# Side-chain replacements in a nanobody against an archaeal nucleotidyl transferase domain protein

The target was a polymerase nucleotidyl transferase domain-containing protein from Archaea, possibly a single domain of it. The site spanned helices, strands and loops, mixing aromatic and aliphatic side chains with charged ones.

Target sequence: MKIHQKIVNELVEKYKKDKSTIAINLFGSLARGEERPNSDVDIEIISENVRKWRLLKKKKYGIEIDLVICPKEHLIYQFEKYPYLCYDYLNEKIIYDPKDFMKNLKRNIKKYFDKNSKIVKFWKNKLKIMKKNKAMGQDPKDAIKSYDEAEIKFSREHKVTRDYFRK

Starting nanobody (VHH): EVQLQASGGGLVQAGGSLRLSCAASRSISDAITMGWYRQAPGKQRELVASIDSRGNTNYPDSVKGRFAISRDNAENTVYLQMNSLKPEDTAVYYCNTRFLRAGVFWGQGTQVTVSS

Modelled complex:
Amino acid sequence: MKIHQKIVNELVEKYKKDKSTIAINLFGSLARGEERPNSDVDIEIISENVRKWRLLKKKKYGIEIDLVICPKEHLIYQFEKYPYLCYDYLNEKIIYDPKDFMKNLKRNIKKYFDKNSKIVKFWKNKLKIMKKNKAMGQDPKDAIKSYDEAEIKFSREHKVTRDYFRK
Amino acid sequence: EVQLQASGGGLVQAGGSLRLSCAASRSISDAITMGWYRQAPGKQRELVASIDSRGNTNYPDSVKGRFAISRDNAENTVYLQMNSLKPEDTAVYYCNTRFLRAGVFWGQGTQVTVSS
């Protein structure tokens, strides 16, 4: 959608000027090419010098914006401890990644899921259900329950080591 | 990073009630869910209650009708009211928050012990 791209371009130009910006990614429906005219812009800024994970909710041109500012080390920690929750990173669109941080991390997340097909099937099924529910005009409560269900099913046996972050 | 502090656990007789609190170090108004989990020794962690940003709740059958989760965005706190407690409810109770992507944060546990 042209308006979504305008918002993305403005945010990319803003954050590329910030020296602490390591990477800029799209996630959600826009990253998958599945956006509707009223879809959110979901964008993530990976930062070296930010100490805290932040979600900034904004609105521009009538479109909701979910702006995540994520410390580099926070993202590494989350994949290390909760890799089974990181499926959506496989579908992200990398916009800015001059030192290949996100490229390398995404490759390692893919390695994890390639060895864990049961978890892949879980998330593919949840995404299918959410798309069907949206098409039928229903509020999708299933997305909220999906993370709780994944935690119950997969948390006990699924941690990764720092070796996943080494080339 | 969101820091979570769980409190309100303790020893209670069967049939009694407890109210757990989970205070967050920052705003929770943008959290997708807040939740309570429990883990007994040698058992798998299980969901006890969750609540989303719209107030929709989720409970397993084992506690439905006895436990109630609520959130207070102004106080950055989520509560678990536990009624009609049973010895089987004895566990360490943990709270968490979930935000978009990799925004999952866990609190320290609080012990709940229900004597027969």
């Amino acid at each position: 959608m042209k308006i979504h791209q305008k918002i993305v371009n403005e945010l990319v130009e803003k954050y590329k000027k910030d020296k602490s910006t390591i990477a800029i990614n799209l996630f959600g429906s826009l990253a998958r090419g599945e956006e509707r005219p009223n879809s959110d812009v979901d964008i993530e800024i990976i930062s070296e010098n930010v100490r805290k994970w932040r979600l900034l909710k904004k609105k521009k041109y009538g479109i909701e914006i979910d702006l995540v500012i994520c410390p580099k080390e926070h993202l590494i920690y989350q994949f290390e401890k909760y890799p089974y929750l990181c499926y959506d990173y496989l579908n992200e669109k990398i916009i800015y990644d001059p030192k290949d941080f996100m490229k390398n991390l995404k490759r390692n997340i893919k390695k994890y899921f390639d060895k864990n097909s049961k978890i892949v099937k879980f998330w593919k099924n949840k995404l299918k259900i959410m798309k069907k529910n949206k098409a039928m005009g229903q509020d999708p409560k299933d997305a909220i329950k999906s993370y709780d269900e994944a935690e119950i099913k997969f948390s006990r046996e699924h941690k990764v080591t720092r070796d996943y972050f080494r080339k | 990073e969101v820091q979570l502090q769980a409190s309100g656990g303790g020893l209670v007789q069967a049939g009694g009630s407890l109210r757990l609190s989970c205070a967050a170090s920052r705003s929770i108004s943008d959290a997708i869910t807040m939740g309570w989990y429990r883990q007994a020794p040698g058992k798998q962690r299980e969901l006890v209650a969750s609540i989303d940003s719209r107030g929709n709740t989720n409970y397993p059958d084992s506690v439905k009708g006895r436990f109630a989760i609520s959130r207070d965005n102004a106080e950055n706190t989520v509560y678990l009211q536990m009624n009609s407690l049973k010895p089987e409810d004895t566990a360490v109770y943990y709270c968490n928050t979930r935000f978009l992507r990799a925004g999952v944060f866990w609190g320290q546990g609080t012990q709940v012990t229900v004597s027969s």

All structures and binding effects here were computed, not measured in a laboratory. Numbering runs sequentially along each chain and follows no antibody scheme.

At the start, the binder's CDR3 lay against target residues including F27, W53, Y89 and Y147, with R98 and R101 forming salt bridges. CDR1, CDR2 and the framework met the target helix bearing I144, D148 and I152. Each mutant was made from, and compared with, the best design so far, called the template.

## A102->Y

Binder A102, in CDR3, rested against target Q78 and hydrogen-bonded through its backbone to H74. Introduced into this binder, A102->Y was a predicted setback for binding, and alanine stayed. The mutant could not be placed reliably on the target, but a phenol ring may have been too bulky there.

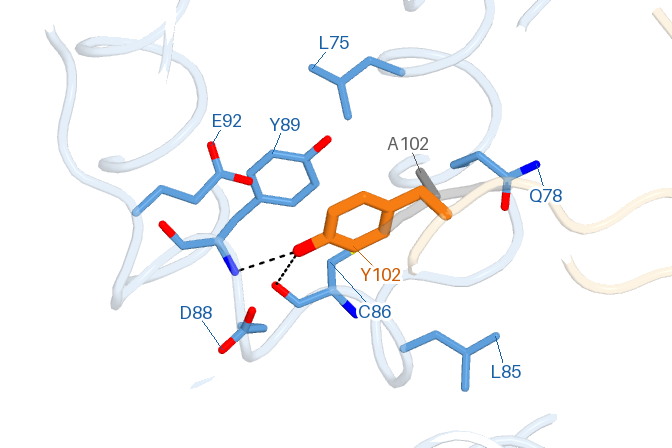
A102->Y, with the old side chain gray, the new one orange and target residues, including Q78, L85 and Y89, blue. Each close-up shows one of several predicted models, with close polar atoms joined by dashes; the text goes by what most predictions agree on, which may be fewer bonds.

## N58->R/R98->D/G103->Y

Binder R98 lay against target Y147 and formed salt bridges with D148 and E151. N58 only grazed target K145 and D148, as G103 did W53 and H74. These replacements left the modelled hold far looser than the template's and were dropped. No dependable pose emerged. Putting a carboxylate beside the target's acids was the likeliest cause, though the other changes could have contributed.

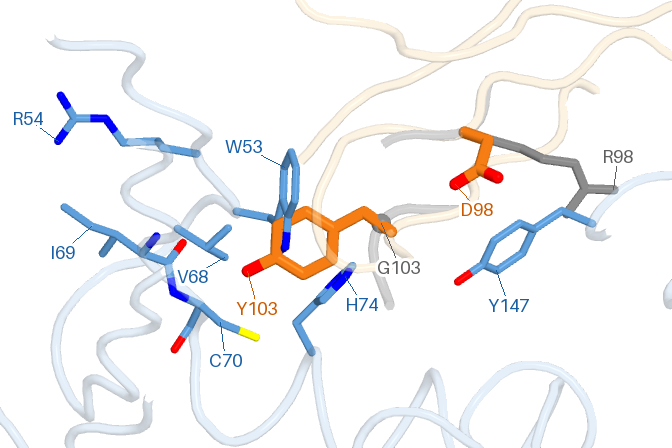
G103->Y and R98->D, laid onto the template's pose, with target W53, H74 and Y147.

## R98->I

This replacement changed only binder R98, the partner of target Y147, D148 and E151. What it did, basically, was reduce predicted binding, so arginine remained. The new contacts were uncertain. Isoleucine is shorter and uncharged, which suggested that hydrophobic bulk could not substitute for a positive group reaching the acids.

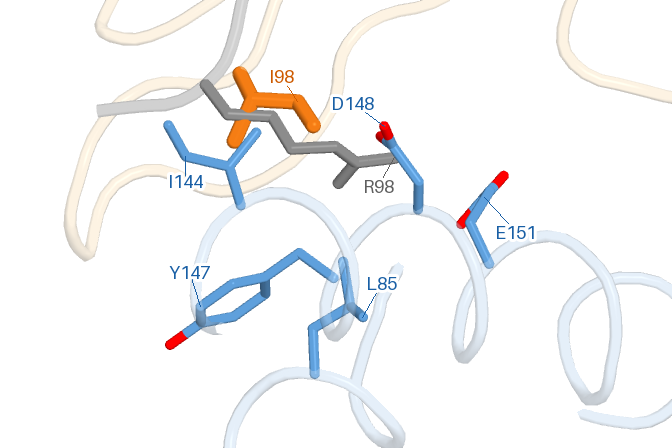
R98->I beside target Y147, D148 and E151.

## D52->L/R98->V

Binder D52, in CDR2, had no lasting target contact, whereas R98 paired with target D148 and E151. With both replaced, computed affinity decreased relative to the template, which was retained. The binding geometry was unresolved. Losing the arginine's charge could have sufficed, so the mutant said little about leucine at 52.

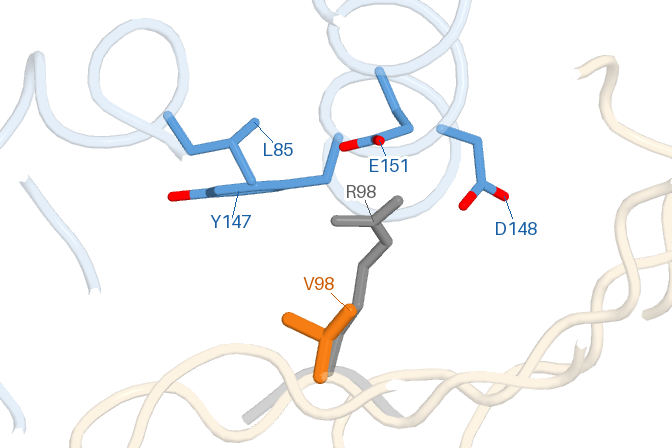
R98->V, laid onto the template's pose, with target L85, Y147, D148 and E151.

## R26->K/T33->N/F99->V

In CDR1, R26 brushed target W53 and T33 leaned on I144; in CDR3, F99 packed against W53. Together, the replacements were a setback for predicted binding and were not kept. The model gave no trustworthy placement. Valine may have covered the tryptophan less well than phenylalanine, but its effect could not be separated from the others.

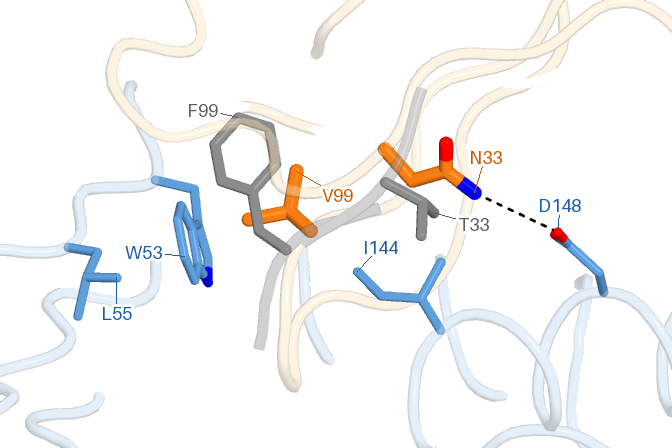
T33->N and F99->V with target W53, L55, I144 and D148.

## F99->L

Here binder F99, lying against target W53, was replaced alone. F99->L left the predicted hold looser than the template's, and phenylalanine stayed. Leucine's contacts could not be established. Since it is also hydrophobic, the result suggested that W53 favored a flat aromatic partner, consistent with the valine mutant.

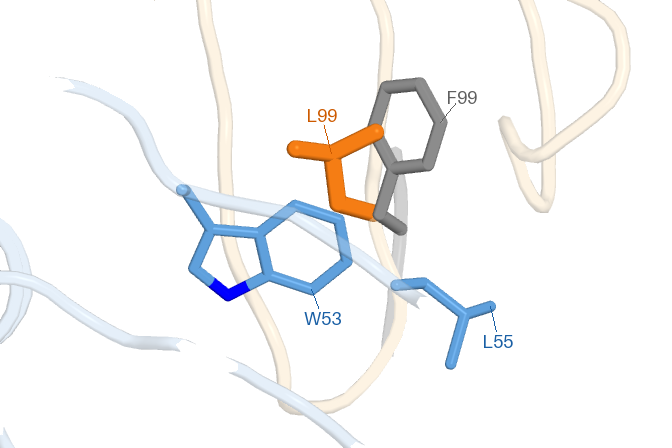
F99->L next to target W53 and L55.

## N58->T/A102->W/F105->Y

Binder N58 skimmed target K145 and D148, A102 met H74 and Q78, and F105 rested on W53. The net effect of replacing them was to reduce computed binding, so the template stood. No pose was convincing. A large ring at 102 was again suspect, given the tyrosine result, although neither accompanying replacement was tested alone.

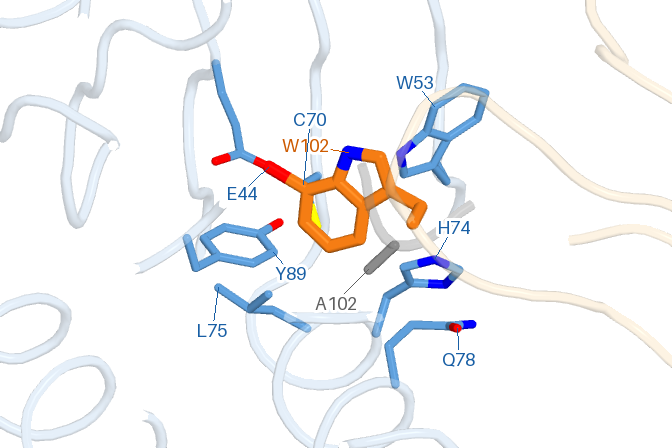
A102->W among target W53, H74, Q78 and Y89.

## R98->M/L100->F

Binder R98 engaged target Y147, D148 and E151, while L100 nestled against F27, L55 and D66. In this mutant, expected affinity decreased relative to the template, and both replacements were discarded. Its position on the target was uncertain. Methionine offers a long flexible chain but no charge, which fitted the other losses at 98. Whether phenylalanine also crowded position 100 remained open.

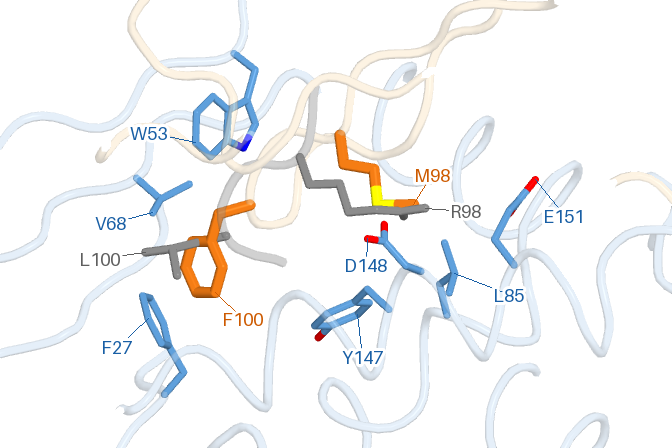
L100->F and R98->M with target F27, W53, Y147, D148 and E151.

## R54->Y/N58->Y

In CDR2, R54 formed a salt bridge with target D139, and N58 lightly touched K145 and D148. Introduced together, the tyrosines were a roughly neutral change for predicted binding, and the template was unchanged. Binder Y54 only grazed D139, and Y58 found no steady partner. That salt bridge apparently mattered little, as is common for ion pairs exposed to water.

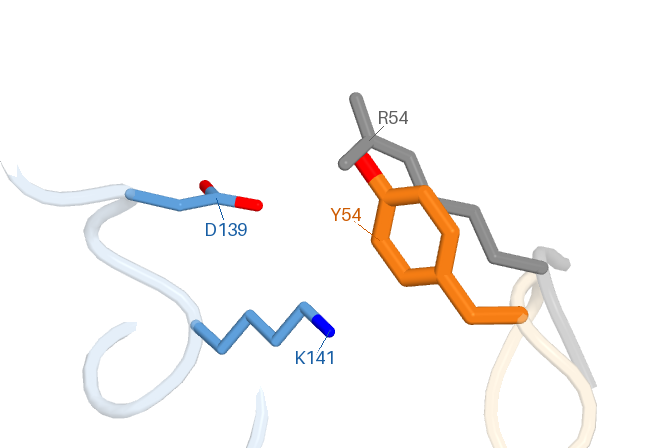
R54->Y near target D139 and K141.

## A102->P

Proline replaced binder A102, which had touched target Q78 and made a backbone hydrogen bond to H74. This left the modelled hold about as it was, and proline was not adopted.

P102 packed against target Y89, while binder L100 gained contact with W53 and V104 with Y82. In exchange, binder D30 lost target K57, F105 lost W53, and R98 lost its salt bridge to E151. The gains and losses may have cancelled, with compact proline fitting where the aromatic rings apparently had not.

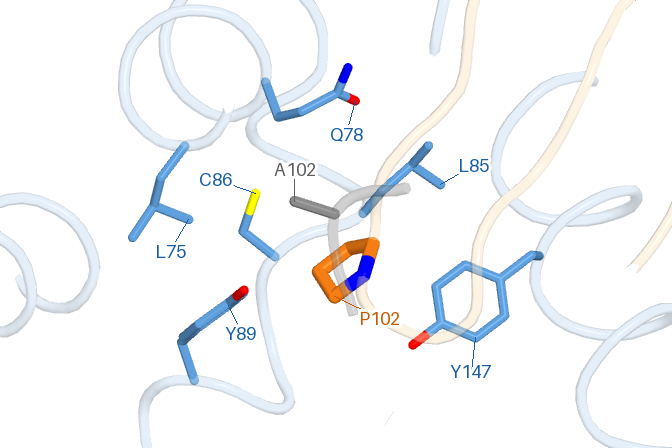
A102->P among target Q78, L85, Y89 and Y147.

## S29->F/D52->Y

Neither S29 in CDR1 nor D52 in CDR2 touched the target consistently. What these replacements did was boost predicted binding, and the mutant became the template.

Binder Y52 packed against target I144 and K145 and hydrogen-bonded to D148, while F29 made no lasting contact. Tyrosine suited this helix chemically, offering a ring for the aliphatic surfaces and a hydroxyl for the carboxylate, and removing a negative charge near D148. The contacts thus pointed to position 52, though no mutant isolated it.

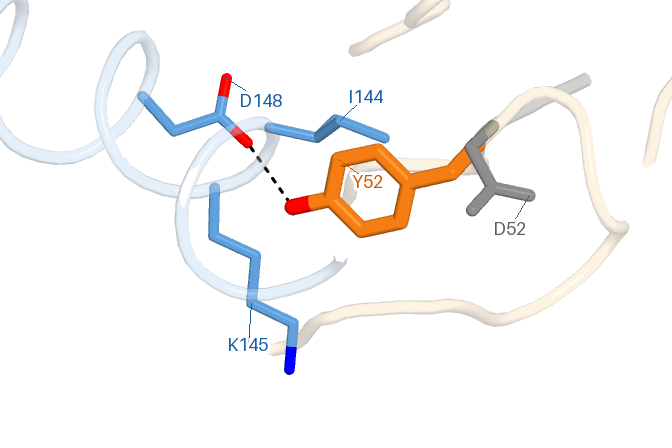
D52->Y with target I144, K145 and D148.

## I32->Q/L100->P/G103->R

Binder I32 sat against target I144, L100 against F27, L55 and D66, and G103 just reached W53. The replacements left the computed hold far looser than the template's, and none was kept. Without a reliable pose, several causes were plausible: glutamine made a hydrophobic contact polar, proline removed leucine's reach and constrained the loop, and arginine added bulk and charge near W53.

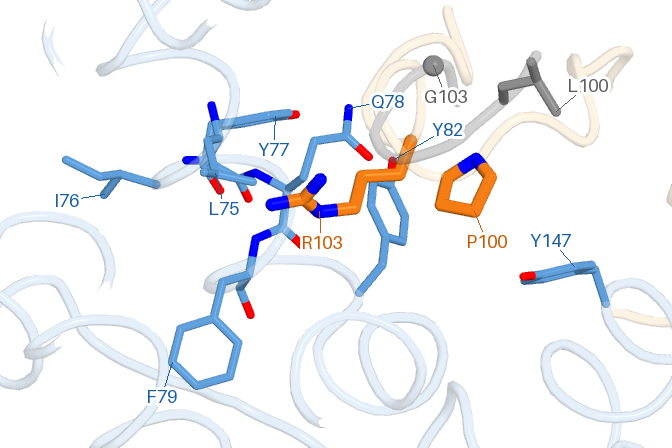
G103->R and L100->P, laid onto the template's pose, with target Q78, Y82 and Y147.

## R26->T

In the current template, binder R26 hydrogen-bonded to the backbone of target W53. Introduced into this binder, R26->T was a large improvement for predicted binding and was carried forward.

T26 itself had no persistent target contact. Elsewhere, binder E1 gained a hydrogen bond to target H74, and V104 settled against L85. Removing the long arginine may have let the N terminus and CDR3 seat better, but the contacts did not fully explain so large a gain.

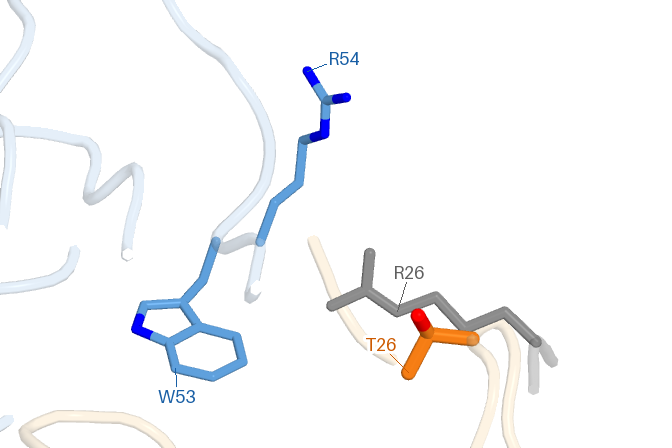
R26->T near target W53 and R54.

## T33->S/A102->G/G103->A

By now, binder T33 only skimmed target I144 and D148. A102 lay against target Q78, with backbone hydrogen bonds to H74 and Y89, and G103 brushed W53 and Q78. The combined effect of the replacements was to boost modelled binding, making this mutant the template.

The G102 backbone hydrogen-bonded to target Q78 and Y147, A103 packed against W53, and S33 had no steady partner. Binder R98 gained a salt bridge to E151, and R101 a backbone hydrogen bond to Q78. Binder E1 lost its bond to target H74, and L47 and R54 stopped packing against D148 and D139, respectively. Glycine's flexibility may have let the turn rearrange while the new methyl met the tryptophan, but no replacement could be credited individually.

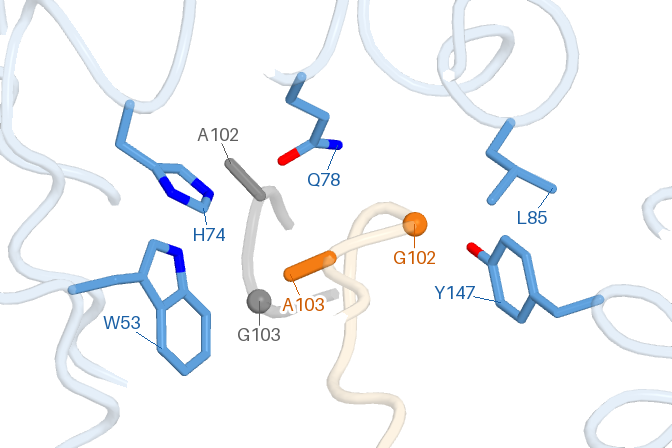
A102->G and G103->A, with the old binder laid onto the new pose, beside target W53, Q78 and Y147.

## I32->F/Y52->D

Binder I32 and Y52 both rested on target I144, and Y52 also contacted K145 and hydrogen-bonded to D148. With both replaced, predicted affinity decreased sharply relative to the template, which was retained. The mutant could not be positioned with confidence. Aspartate presumably gave up the ring's packing and restored a negative charge near D148. Earlier designs had tolerated D52, however, so the larger side chain at 32 may also have hurt.

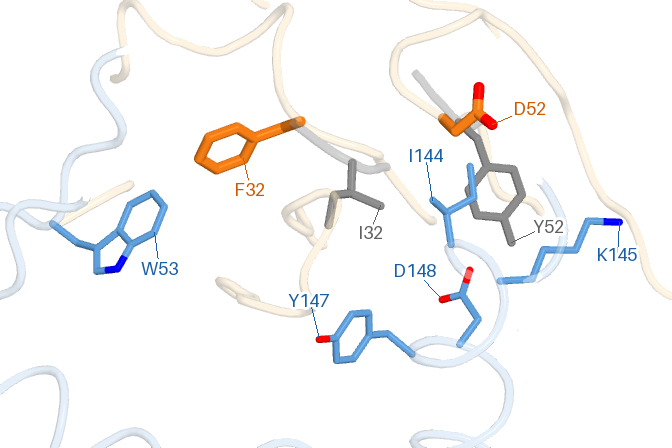
Y52->D and I32->F, laid onto the template's pose, with target I144, K145 and D148.

## The final design and what the target favored

The best design was the T33->S/A102->G/G103->A mutant, which also inherited R26->T/S29->F/D52->Y. It was predicted to bind far better than the starting nanobody, with a confidently modelled interface.

Final sequence: EVQLQASGGGLVQAGGSLRLSCAASTSIFDAISMGWYRQAPGKQRELVASIYSRGNTNYPDSVKGRFAISRDNAENTVYLQMNSLKPEDTAVYYCNTRFLRGAVFWGQGTQVTVSS

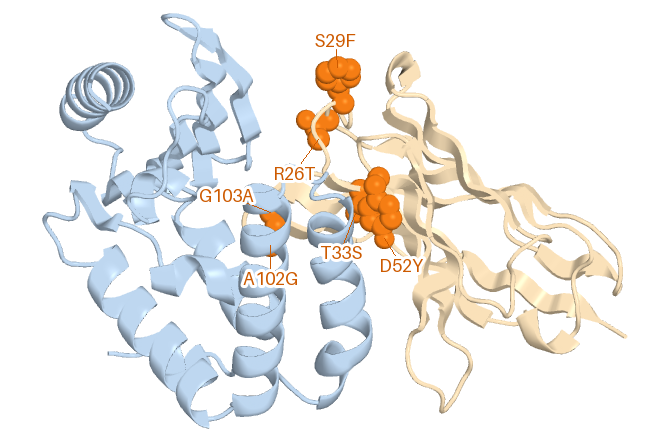
The final complex, with the target pale blue, the binder pale orange and side chains that differ from the start as orange spheres.

Along the target helix carrying D148 and E151, the predictions favored positive charge and hydrogen-bond donors: arginine at binder position 98 and tyrosine at 52, supported by Y37 and S50. Binder I32 supplied aliphatic packing against target I144.

In CDR3, they favored phenylalanine at 99 against target W53, which binder F105 also contacted, and small residues at 102 and 103. Binder L100 packed against target F27 and L55, and R101 paired with E44, D88 and E92, although L100 was never replaced alone and R101 was never varied. At position 26, threonine was strongly preferred to arginine, while 54 and 58 tolerated tyrosines.

The predictions argued against neutral or acidic residues at 98, aliphatic ones at 99 and large aromatics at 102. Less certainly, because the replacements came in groups, they also disfavored bulk at 103, aspartate at 52 and disturbing I32 or L100.